Biochemist: The target is the methylated-DNA-[protein]-cysteine S-methyltransferase DNA binding domain-containing protein from Tuwongella immobilis, possibly just one domain of it: MFRVRNDGESNYDRIKRDVLAIVRDIPAGKVTTYAAIGAALDVMPRHVAYLLAMLTDLEQDDLPWYRVVGLAGKLSTTNPIRAGKQRAFLEAEGISFRGKWQIDAFDLVFFPIAPAAE

The starting binder is a nanobody, numbered sequentially along its chain: EVQLVESGGGLVQAGGSLRLSCAASGFTSPIPFATWYRQAPGKEREWVAAITSSGSTFYADSVKGRFTISRDNSKNTVYLQMNSLKPEDTAVYYCNVAFKGSSGGGYDYWGQGTQVTVSS

Here is the predicted structure of the unmutated complex.
């Protein structure tokens, strides 16, 4: 028996898939911003931040979520444990901090995101 | 394989002190991020204190000024110095260590916990 499937992805599922694909491609020792991802996908930066904050444990283990930061290289401190883990993981990749939550020399470690081709 | 062993728990009178240790073994890099959690009976597990590889520290409001987290990288060990203990600090204390994965992401290891009981 053959079932016809709805091939449509929900808007949320499509956006999430595209965000995760971008995040997987950020190289070690580099970071990008919620705004850069948002601009490439035509979504608001806070929507990108929400998607990354809501990752399951399995999803977090599988991609470098910590390589996405706020404007000018500032970490979000809404969840202090997540922020501390993010800083620690970035430091392990050779990224330096000025003060507690600001990436030092951000322009040197910024990874730009190209807009989606279609 | 990474293993975490907590020690230093016990029974102490209110106002007393204890020092918890979390010794990590089975890995080749310094601990990037460590967190002490606690869980009292009938309550959800809550974070207490955390420390990064660079030595930055974070404390829950309920323990600020009384607890101090520290680390000894030569022993791959994280400590929690607990002073001015209160009955409300009675809980099982758990060490959590987070490592960065080779393909990105990260994963956490948990110890089995050590009991702290503060009597009035």
């Amino acid at each position: 028996m053959f079932r016809v499937r709805n091939d449509g992805e929900s808007n949320y599922d499509r956006i999430k898939r595209d965000v995760l694909a971008i995040v997987r491609d950020i190289p070690a020792g580099k970071v990008t911003t919620y705004a850069a991802i948002g601009a490439a996908l035509d979504v608001m930066p806070r929507h990108v931040a929400y998607l990354l904050a809501m990752l399951t444990d399995l999803e977090q283990d599988d991609l470098p979520w910590y390589r996405v930061v706020g404007l000018a290289g500032k970490l979000s401190t809404t969840n202090p444990i997540r922020a501390g883990k993010q800083r620690a993981f970035l430091e392990a990749e050779g990224i330096s901090f000025r003060g507690k939550w600001q990436i030092d020399a951000f322009d040197l470690v910024f990874f730009p995101i190209a807009p989606a081709a279609e | 394989e990474v293993q975490l062993v907590e020690s230093g728990g016990g029974l102490v009178q209110a106002g007393g002190s204890l020092r918890l240790s979390c010794a990590a073994s089975g890995f080749t890099s310094p601990i990037p991020f460590a967190t002490w959690y606690r869980q009292a009976p009938g309550k959800e597990r809550e974070w207490v204190a955390a420390i990064t590889s660079s030595g930055s520290t974070f404390y829950a409001d309920s323990v600020k000024g009384r607890f101090t987290i520290s680390r000894d990288n030569s022993k791959n060990t994280v400590y929690l110095q607990m002073n001015s203990l209160k009955p409300e600090d009675t809980a099982v204390y758990y060490c959590n260590v987070a490592f960065k994965g080779s393909s990105g992401g990260g994963y956490d290891y948990w110890g089995q916990g050590t009991q702290v009981t503060v009597s009035s």

Structural biologist: All the structures and binding outcomes here are computed predictions, and none comes from an assay.

Biochemist: In the first trial, does S56V make the binder hold the target more poorly?

Structural biologist: No, it is predicted to bind more strongly. In CDR2, serine only grazes target R87, whereas valine rests against target K100. Lysine has a long hydrocarbon stem, which probably suits a small nonpolar neighbour. This becomes the working design.

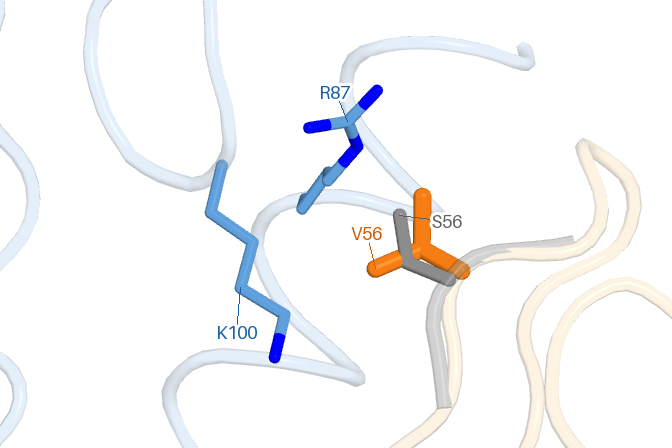
S56V beside target R87 and K100, with the old side chain gray, the new one orange and target residues blue. The close-ups each come from a single predicted structure, whose polar contacts are dashed; the text goes by what most predictions agree on, which may be fewer bonds.

Biochemist: Does T57M, next door, make it a weaker binder?

Structural biologist: Not weaker, just about equivalent in the prediction. A backbone hydrogen bond to target K100 gives way to a glancing contact, and the longer side chain finds nothing substantial to hold. T57 stays.

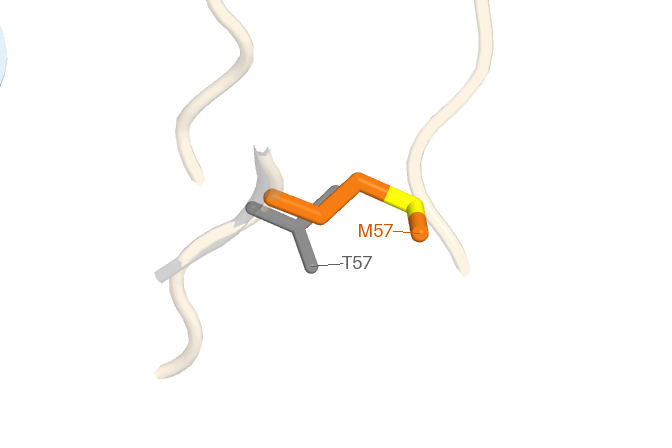
T57M, with no target residue close enough to draw.

Biochemist: What do F33K and V56I together do to the strength of the complex?

Structural biologist: They weaken it greatly in the model, leaving no reliable placement of the binder. F33, in CDR1, normally lies on a target helix across I81, G84, K85 and A88. Putting a positive charge on that largely nonpolar patch, near K85, is my suspect, though V56I could contribute.

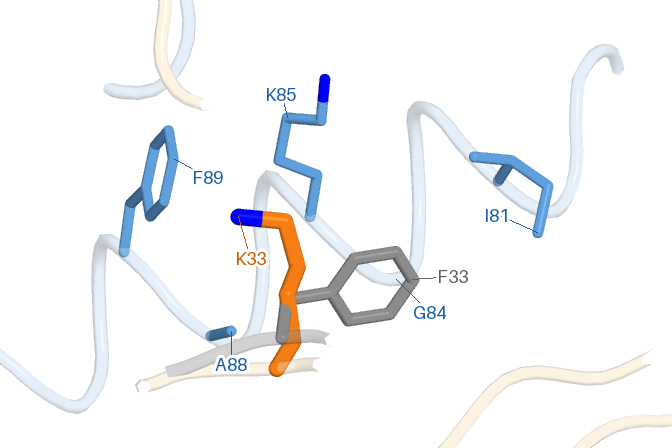
F33K laid onto the earlier pose, with target I81, G84, K85, A88 and F89.

Biochemist: How would you rate A98I, in CDR3?

Structural biologist: Very harmful, by prediction. Isoleucine meets target K85 and F89 just as alanine does, so the contacts don't explain it. Its branched shape may fit awkwardly.

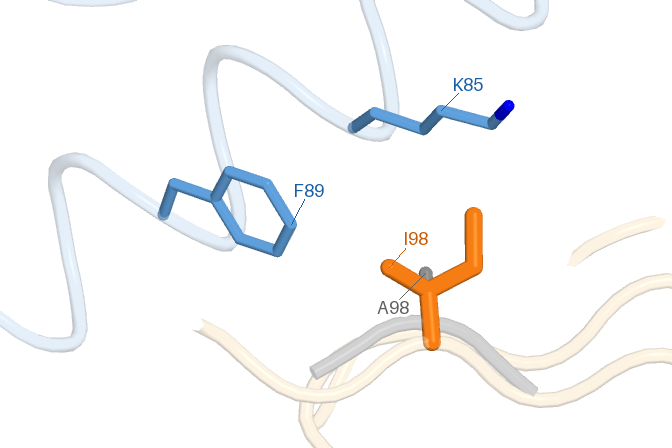
A98I with target K85 and F89.

Biochemist: Is the binder improved by K100F with D108W?

Structural biologist: It appears not; predicted binding is far worse, and the binder finds no dependable position. In the working design, binder K100 lies against target Y66 and F89 and pairs with E93, while binder D108 pairs with target K85. These CDR3 replacements remove both salt bridges and add bulky rings, and either change could matter.

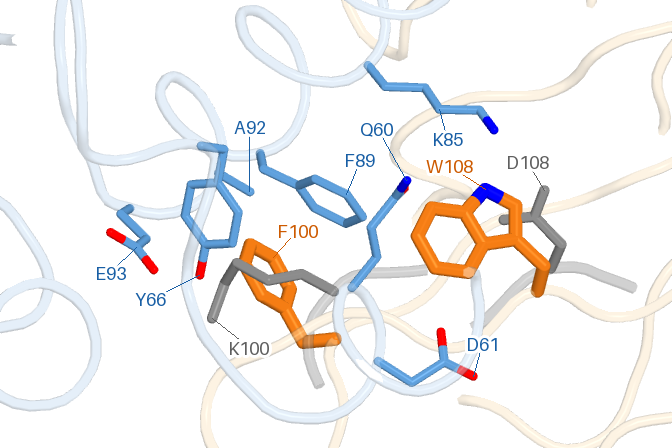
K100F and D108W with target Q60, D61, Y66, K85, F89, A92 and E93.

Biochemist: And with K100L alongside D108W, does binding go down?

Structural biologist: Yes, the prediction goes down, though less steeply. Leucine keeps contact with target Y66, F89 and E93, and tryptophan reaches target D57 and D61. Neither can form a salt bridge, and binder G105 loses its backbone bond to target L63. Since D108W is common to both variants, leucine seems better tolerated here than phenylalanine. Neither variant is kept.

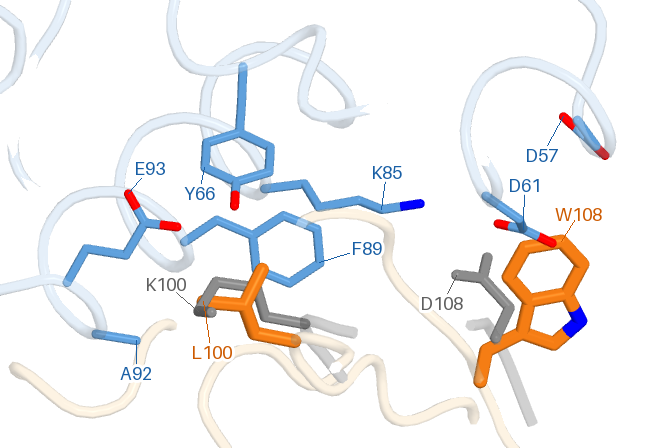
K100L and D108W with target D57, D61, Y66, K85, F89, A92 and E93.

Biochemist: Does the variant with V56Q and A98L bind more poorly than the working design?

Structural biologist: Yes, much more poorly, as modelled. Glutamine touches target R87 as well as K100, and leucine still meets target K85 and F89. But binder T52 leaves target A88, and the backbone bonds from binder T57 and G105 disappear. Leucine may disturb the fit, although I cannot separate it from V56Q.

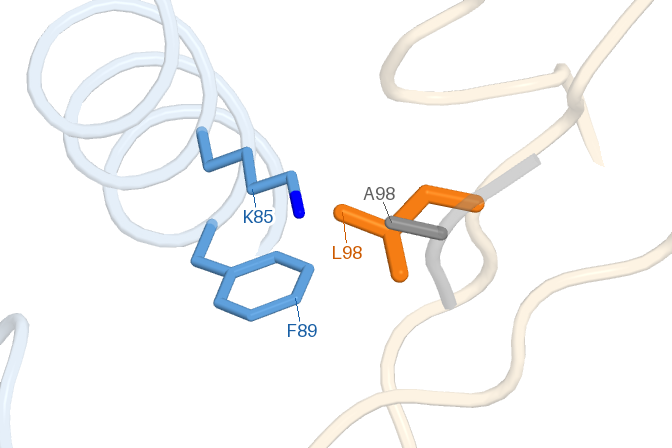
A98L with target K85 and F89.

Biochemist: Do T28S and K100P make a weaker binder?

Structural biologist: Stronger, in fact, by prediction, and both enter the working design. Binder position 28, in CDR1, has no lasting target contact either way. Proline keeps target Y66 and F89 and trades E93 for A92. Binder P32 now settles against target A88 and A92, and binder G101 gains a backbone bond to Y66.

The salt bridges to target E93 and K85 both go, so neither looks essential. Proline may stiffen the loop, suit this nonpolar surface and relieve repulsion from target R67, but its effect is not isolated from T28S.

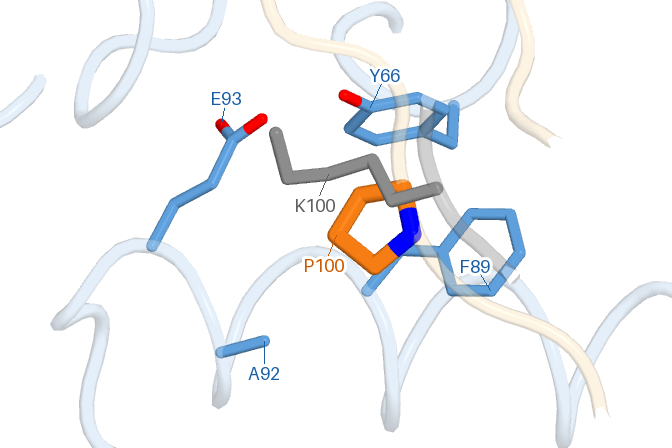
K100P with target Y66, F89, A92 and E93.

Biochemist: What does I31K do to the complex?

Structural biologist: It is predicted to weaken it. Neither side chain at this CDR1 position stays in touch with the target. Yet binder P32 loses target A92, binder G101 loses its bond to Y66, and the backbone bond to target D61 shifts from binder G105 to G106. I infer that isoleucine helps support the loops.

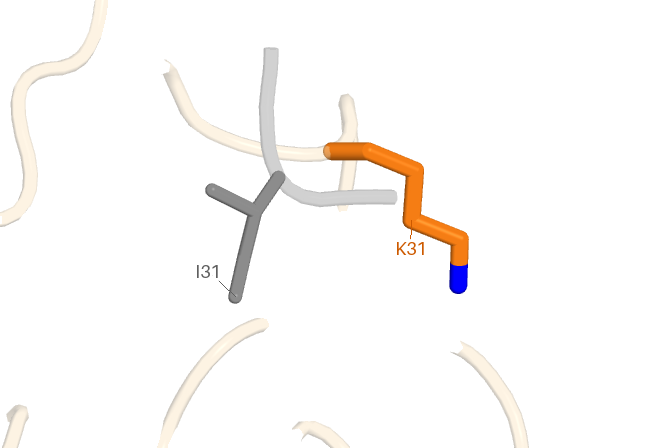
I31K, with no target residue near enough to show.

Biochemist: How do you rate F99W with G106K?

Structural biologist: Harmful, on the prediction. Tryptophan only brushes target F89, as phenylalanine does, and lysine loses glycine's faint contact there. Binder G105 also loses its backbone bonds to target D61 and L63. Either the larger ring or the loss of a flexible glycine could reshape CDR3.

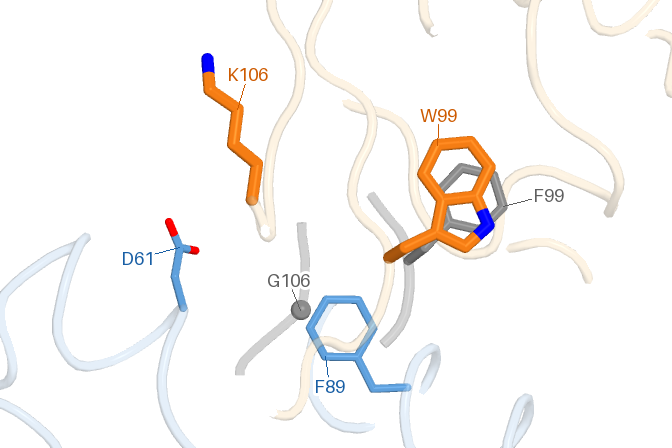
F99W and G106K with target D61 and F89.

Biochemist: Is the binder improved by A98Y?

Structural biologist: It appears not; predicted binding hardly changes, so alanine stays. Tyrosine keeps target F89 and adds K85, and binder S53 gains a hydrogen bond to target E91. However, binder P32 and F33 both lose target A88, so gains and losses may cancel. Size alone cannot explain the isoleucine result, since this larger, flat ring is tolerated, albeit in a changed design.

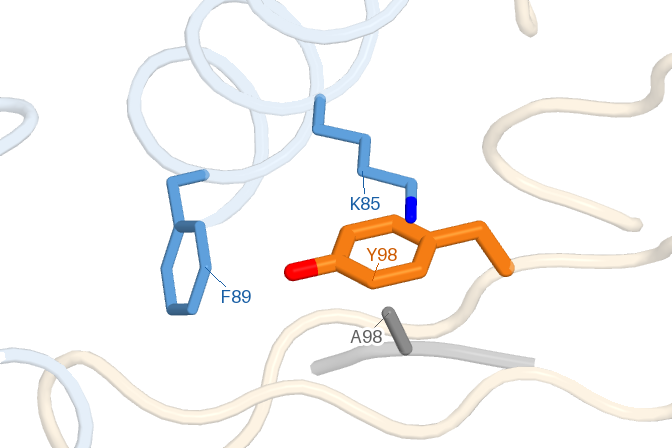
A98Y with target K85 and F89.

Biochemist: After F99Y and P100K, does binding go down?

Structural biologist: Yes, it is expected to fall. Tyrosine still only skims target F89. The salt bridges to target E93 and K85 return, but lysine again sits near the like charge of target R67, and the contacts gained by binder P32 and G101 vanish. That supports a preference for the proline arrangement, though F99Y may share the cost.

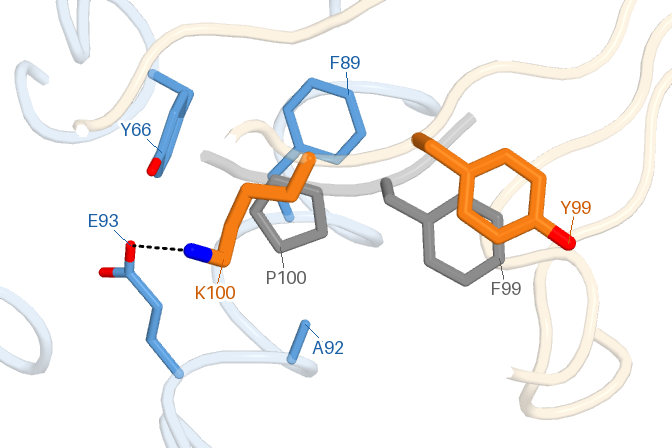
P100K and F99Y with target Y66, F89, A92 and E93.

Biochemist: Do P30I and F58M leave it binding more poorly?

Structural biologist: No, it binds more strongly in the prediction, and both are carried forward. Binder position 30, in CDR1, stays clear of the target. In CDR2, methionine keeps target G84 but gives up phenylalanine's contacts with target K100 and W101, and CDR3 loses some backbone bonds. The contacts don't explain the gain, and it could come from either replacement.

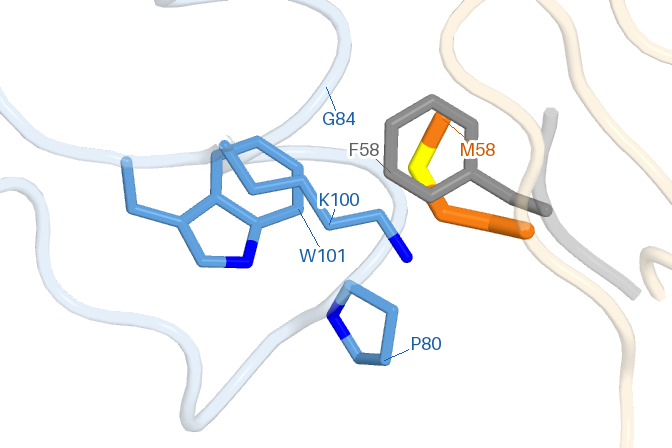
F58M with target P80, G84, K100 and W101.

Biochemist: Is it a weaker binder with F33Y and V56N?

Structural biologist: Yes, weaker, as computed. Tyrosine keeps the ring's contacts and adds a hydrogen bond to the backbone of target I81. Asparagine meets target R87 and K100, as valine now does, but binder S54 loses its bond to R87. Both replacements bring polar groups into close contacts, where shedding water may cost more than a new bond repays.

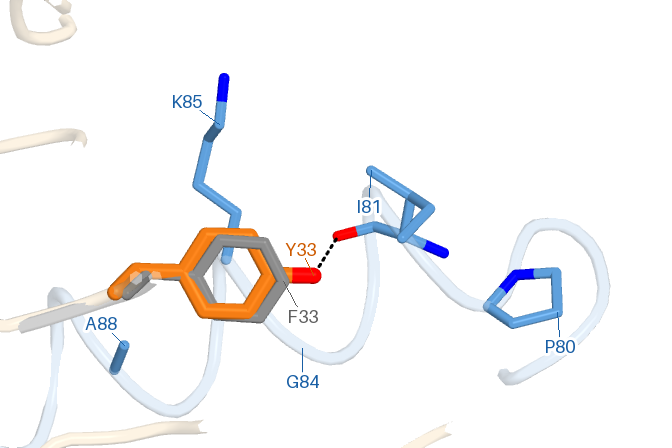
F33Y with target P80, I81, G84, K85 and A88.

Biochemist: What do S54G and V56S do to binding strength?

Structural biologist: They lower it in the model. Glycine lacks the hydroxyl through which binder S54 bonds to target R87 and E91, and serine at 56 keeps R87 but loses target K100. Both plausibly hurt, despite binder M58 gaining contact with target P80 and I81.

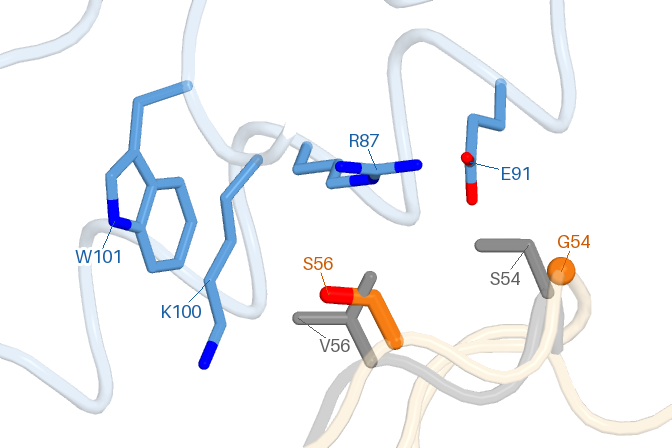
V56S and S54G with target R87, E91, K100 and W101.

Biochemist: How would you rate M58F with P100L?

Structural biologist: Most likely harmful, going by the prediction. Phenylalanine regains target K100 and W101, while leucine keeps Y66 and F89 but swaps A92 for E93. Binder P32 loses target A88, and binder S54 and V56 lose target R87. Either replacement might shift the binder, and nonpolar character alone may not substitute for proline.

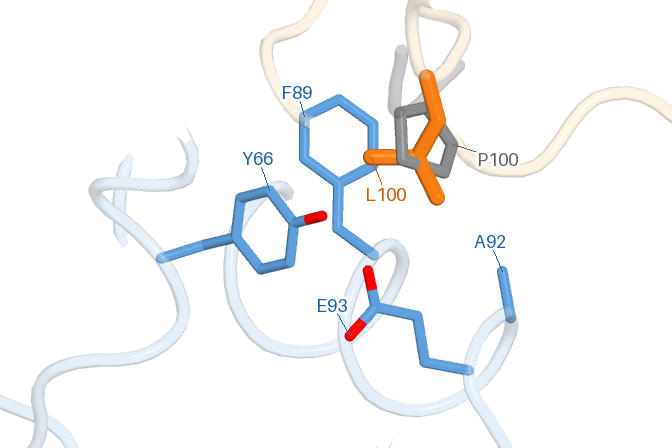
P100L with target Y66, F89, A92 and E93.

Biochemist: Is the binder improved by F33E and G105L?

Structural biologist: It appears not; it is predicted to be far worse, with no trustworthy binding arrangement. Glutamate puts a charge where the ring covers the target helix. Leucine adds bulk where CDR3 comes close enough to bond backbone to backbone with target L63. Either could be disruptive.

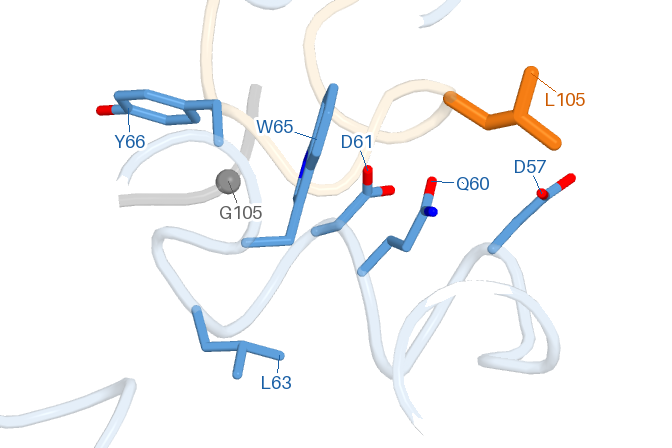
G105L laid onto the earlier pose, with target D57, Q60, D61, L63, W65 and Y66.

Biochemist: Does binding go down after A98V and S103A?

Structural biologist: Yes, in the model it does. Valine keeps target F89, and binder position 103 remains only lightly in touch with the target around D62 and P64. But binder P100 loses target Y66 and A92, and binder P32 loses A88. This fits a dislike of branched aliphatic side chains at 98, though S103A may contribute.

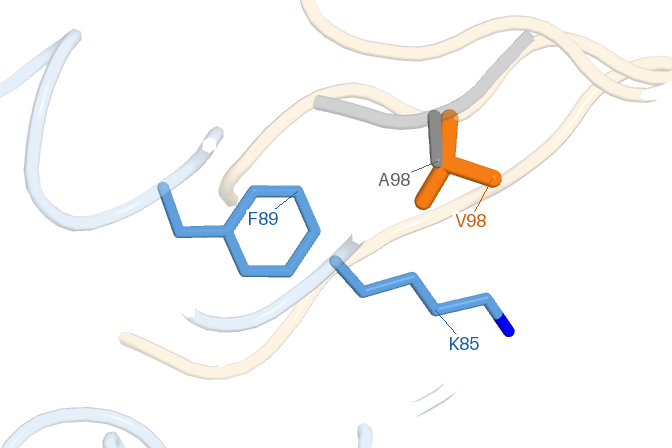
A98V with target K85 and F89.

Biochemist: Does the F33D variant bind more poorly than the working design?

Structural biologist: Yes, far more poorly by prediction, and no convincing complex emerges. This replacement acts alone, directly testing the ring that covers target I81, G84, K85 and A88. A short, charged aspartate probably cannot cover that surface, even with K85 nearby as a possible partner.

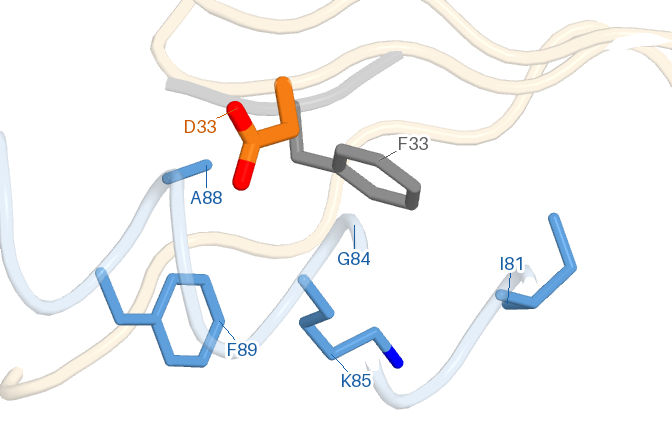
F33D laid onto the earlier pose, with target I81, G84, K85, A88 and F89.

Biochemist: Which design comes out best overall?

Structural biologist: The one carrying T28S, P30I, S56V, F58M and K100P, which has a confidently modelled interface and is predicted to bind far better than the start: EVQLVESGGGLVQAGGSLRLSCAASGFSSIIPFATWYRQAPGKEREWVAAITSSGVTMYADSVKGRFTISRDNSKNTVYLQMNSLKPEDTAVYYCNVAFPGSSGGGYDYWGQGTQVTVSS

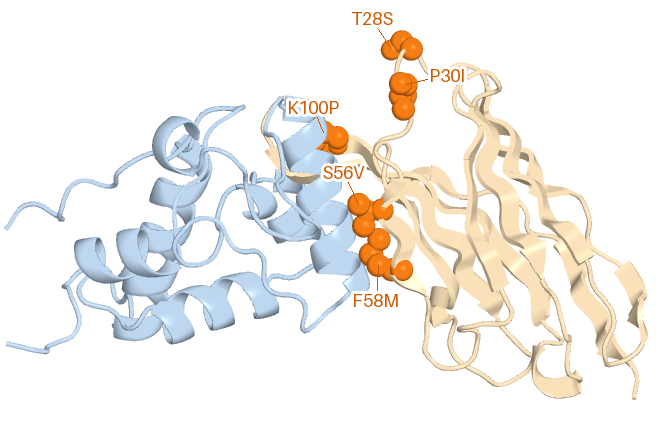
The whole final complex, with the target pale blue, the binder pale orange and side chains that differ from the start as orange spheres.

Biochemist: So what does this target want from a binder?

Structural biologist: The predictions favor nonpolar cover along its helix from P80 to A92. Binder F33 lies over I81, G84, K85 and A88, flanked by framework W47 on P80 and I81, M58 on G84, T52 on A88, and P32 on A88 and A92. They favor a small nonpolar valine at binder 56, against target R87 and K100, and a serine at 54 to bond with R87 and E91. In CDR3, the preferred design has alanine at 98 against target F89, a compact proline at 100 against Y66, F89 and A92, and glycine at 105 bonding to the backbone of L63.

They disfavor charge at binder 33, branched aliphatic side chains at 98 and lysine at 31, even though 31 makes no steady contact. Several of these preferences rest on paired replacements and remain tentative. An extra salt bridge or hydrogen bond does not by itself improve predicted binding, and seems not worth disturbing the nonpolar fit.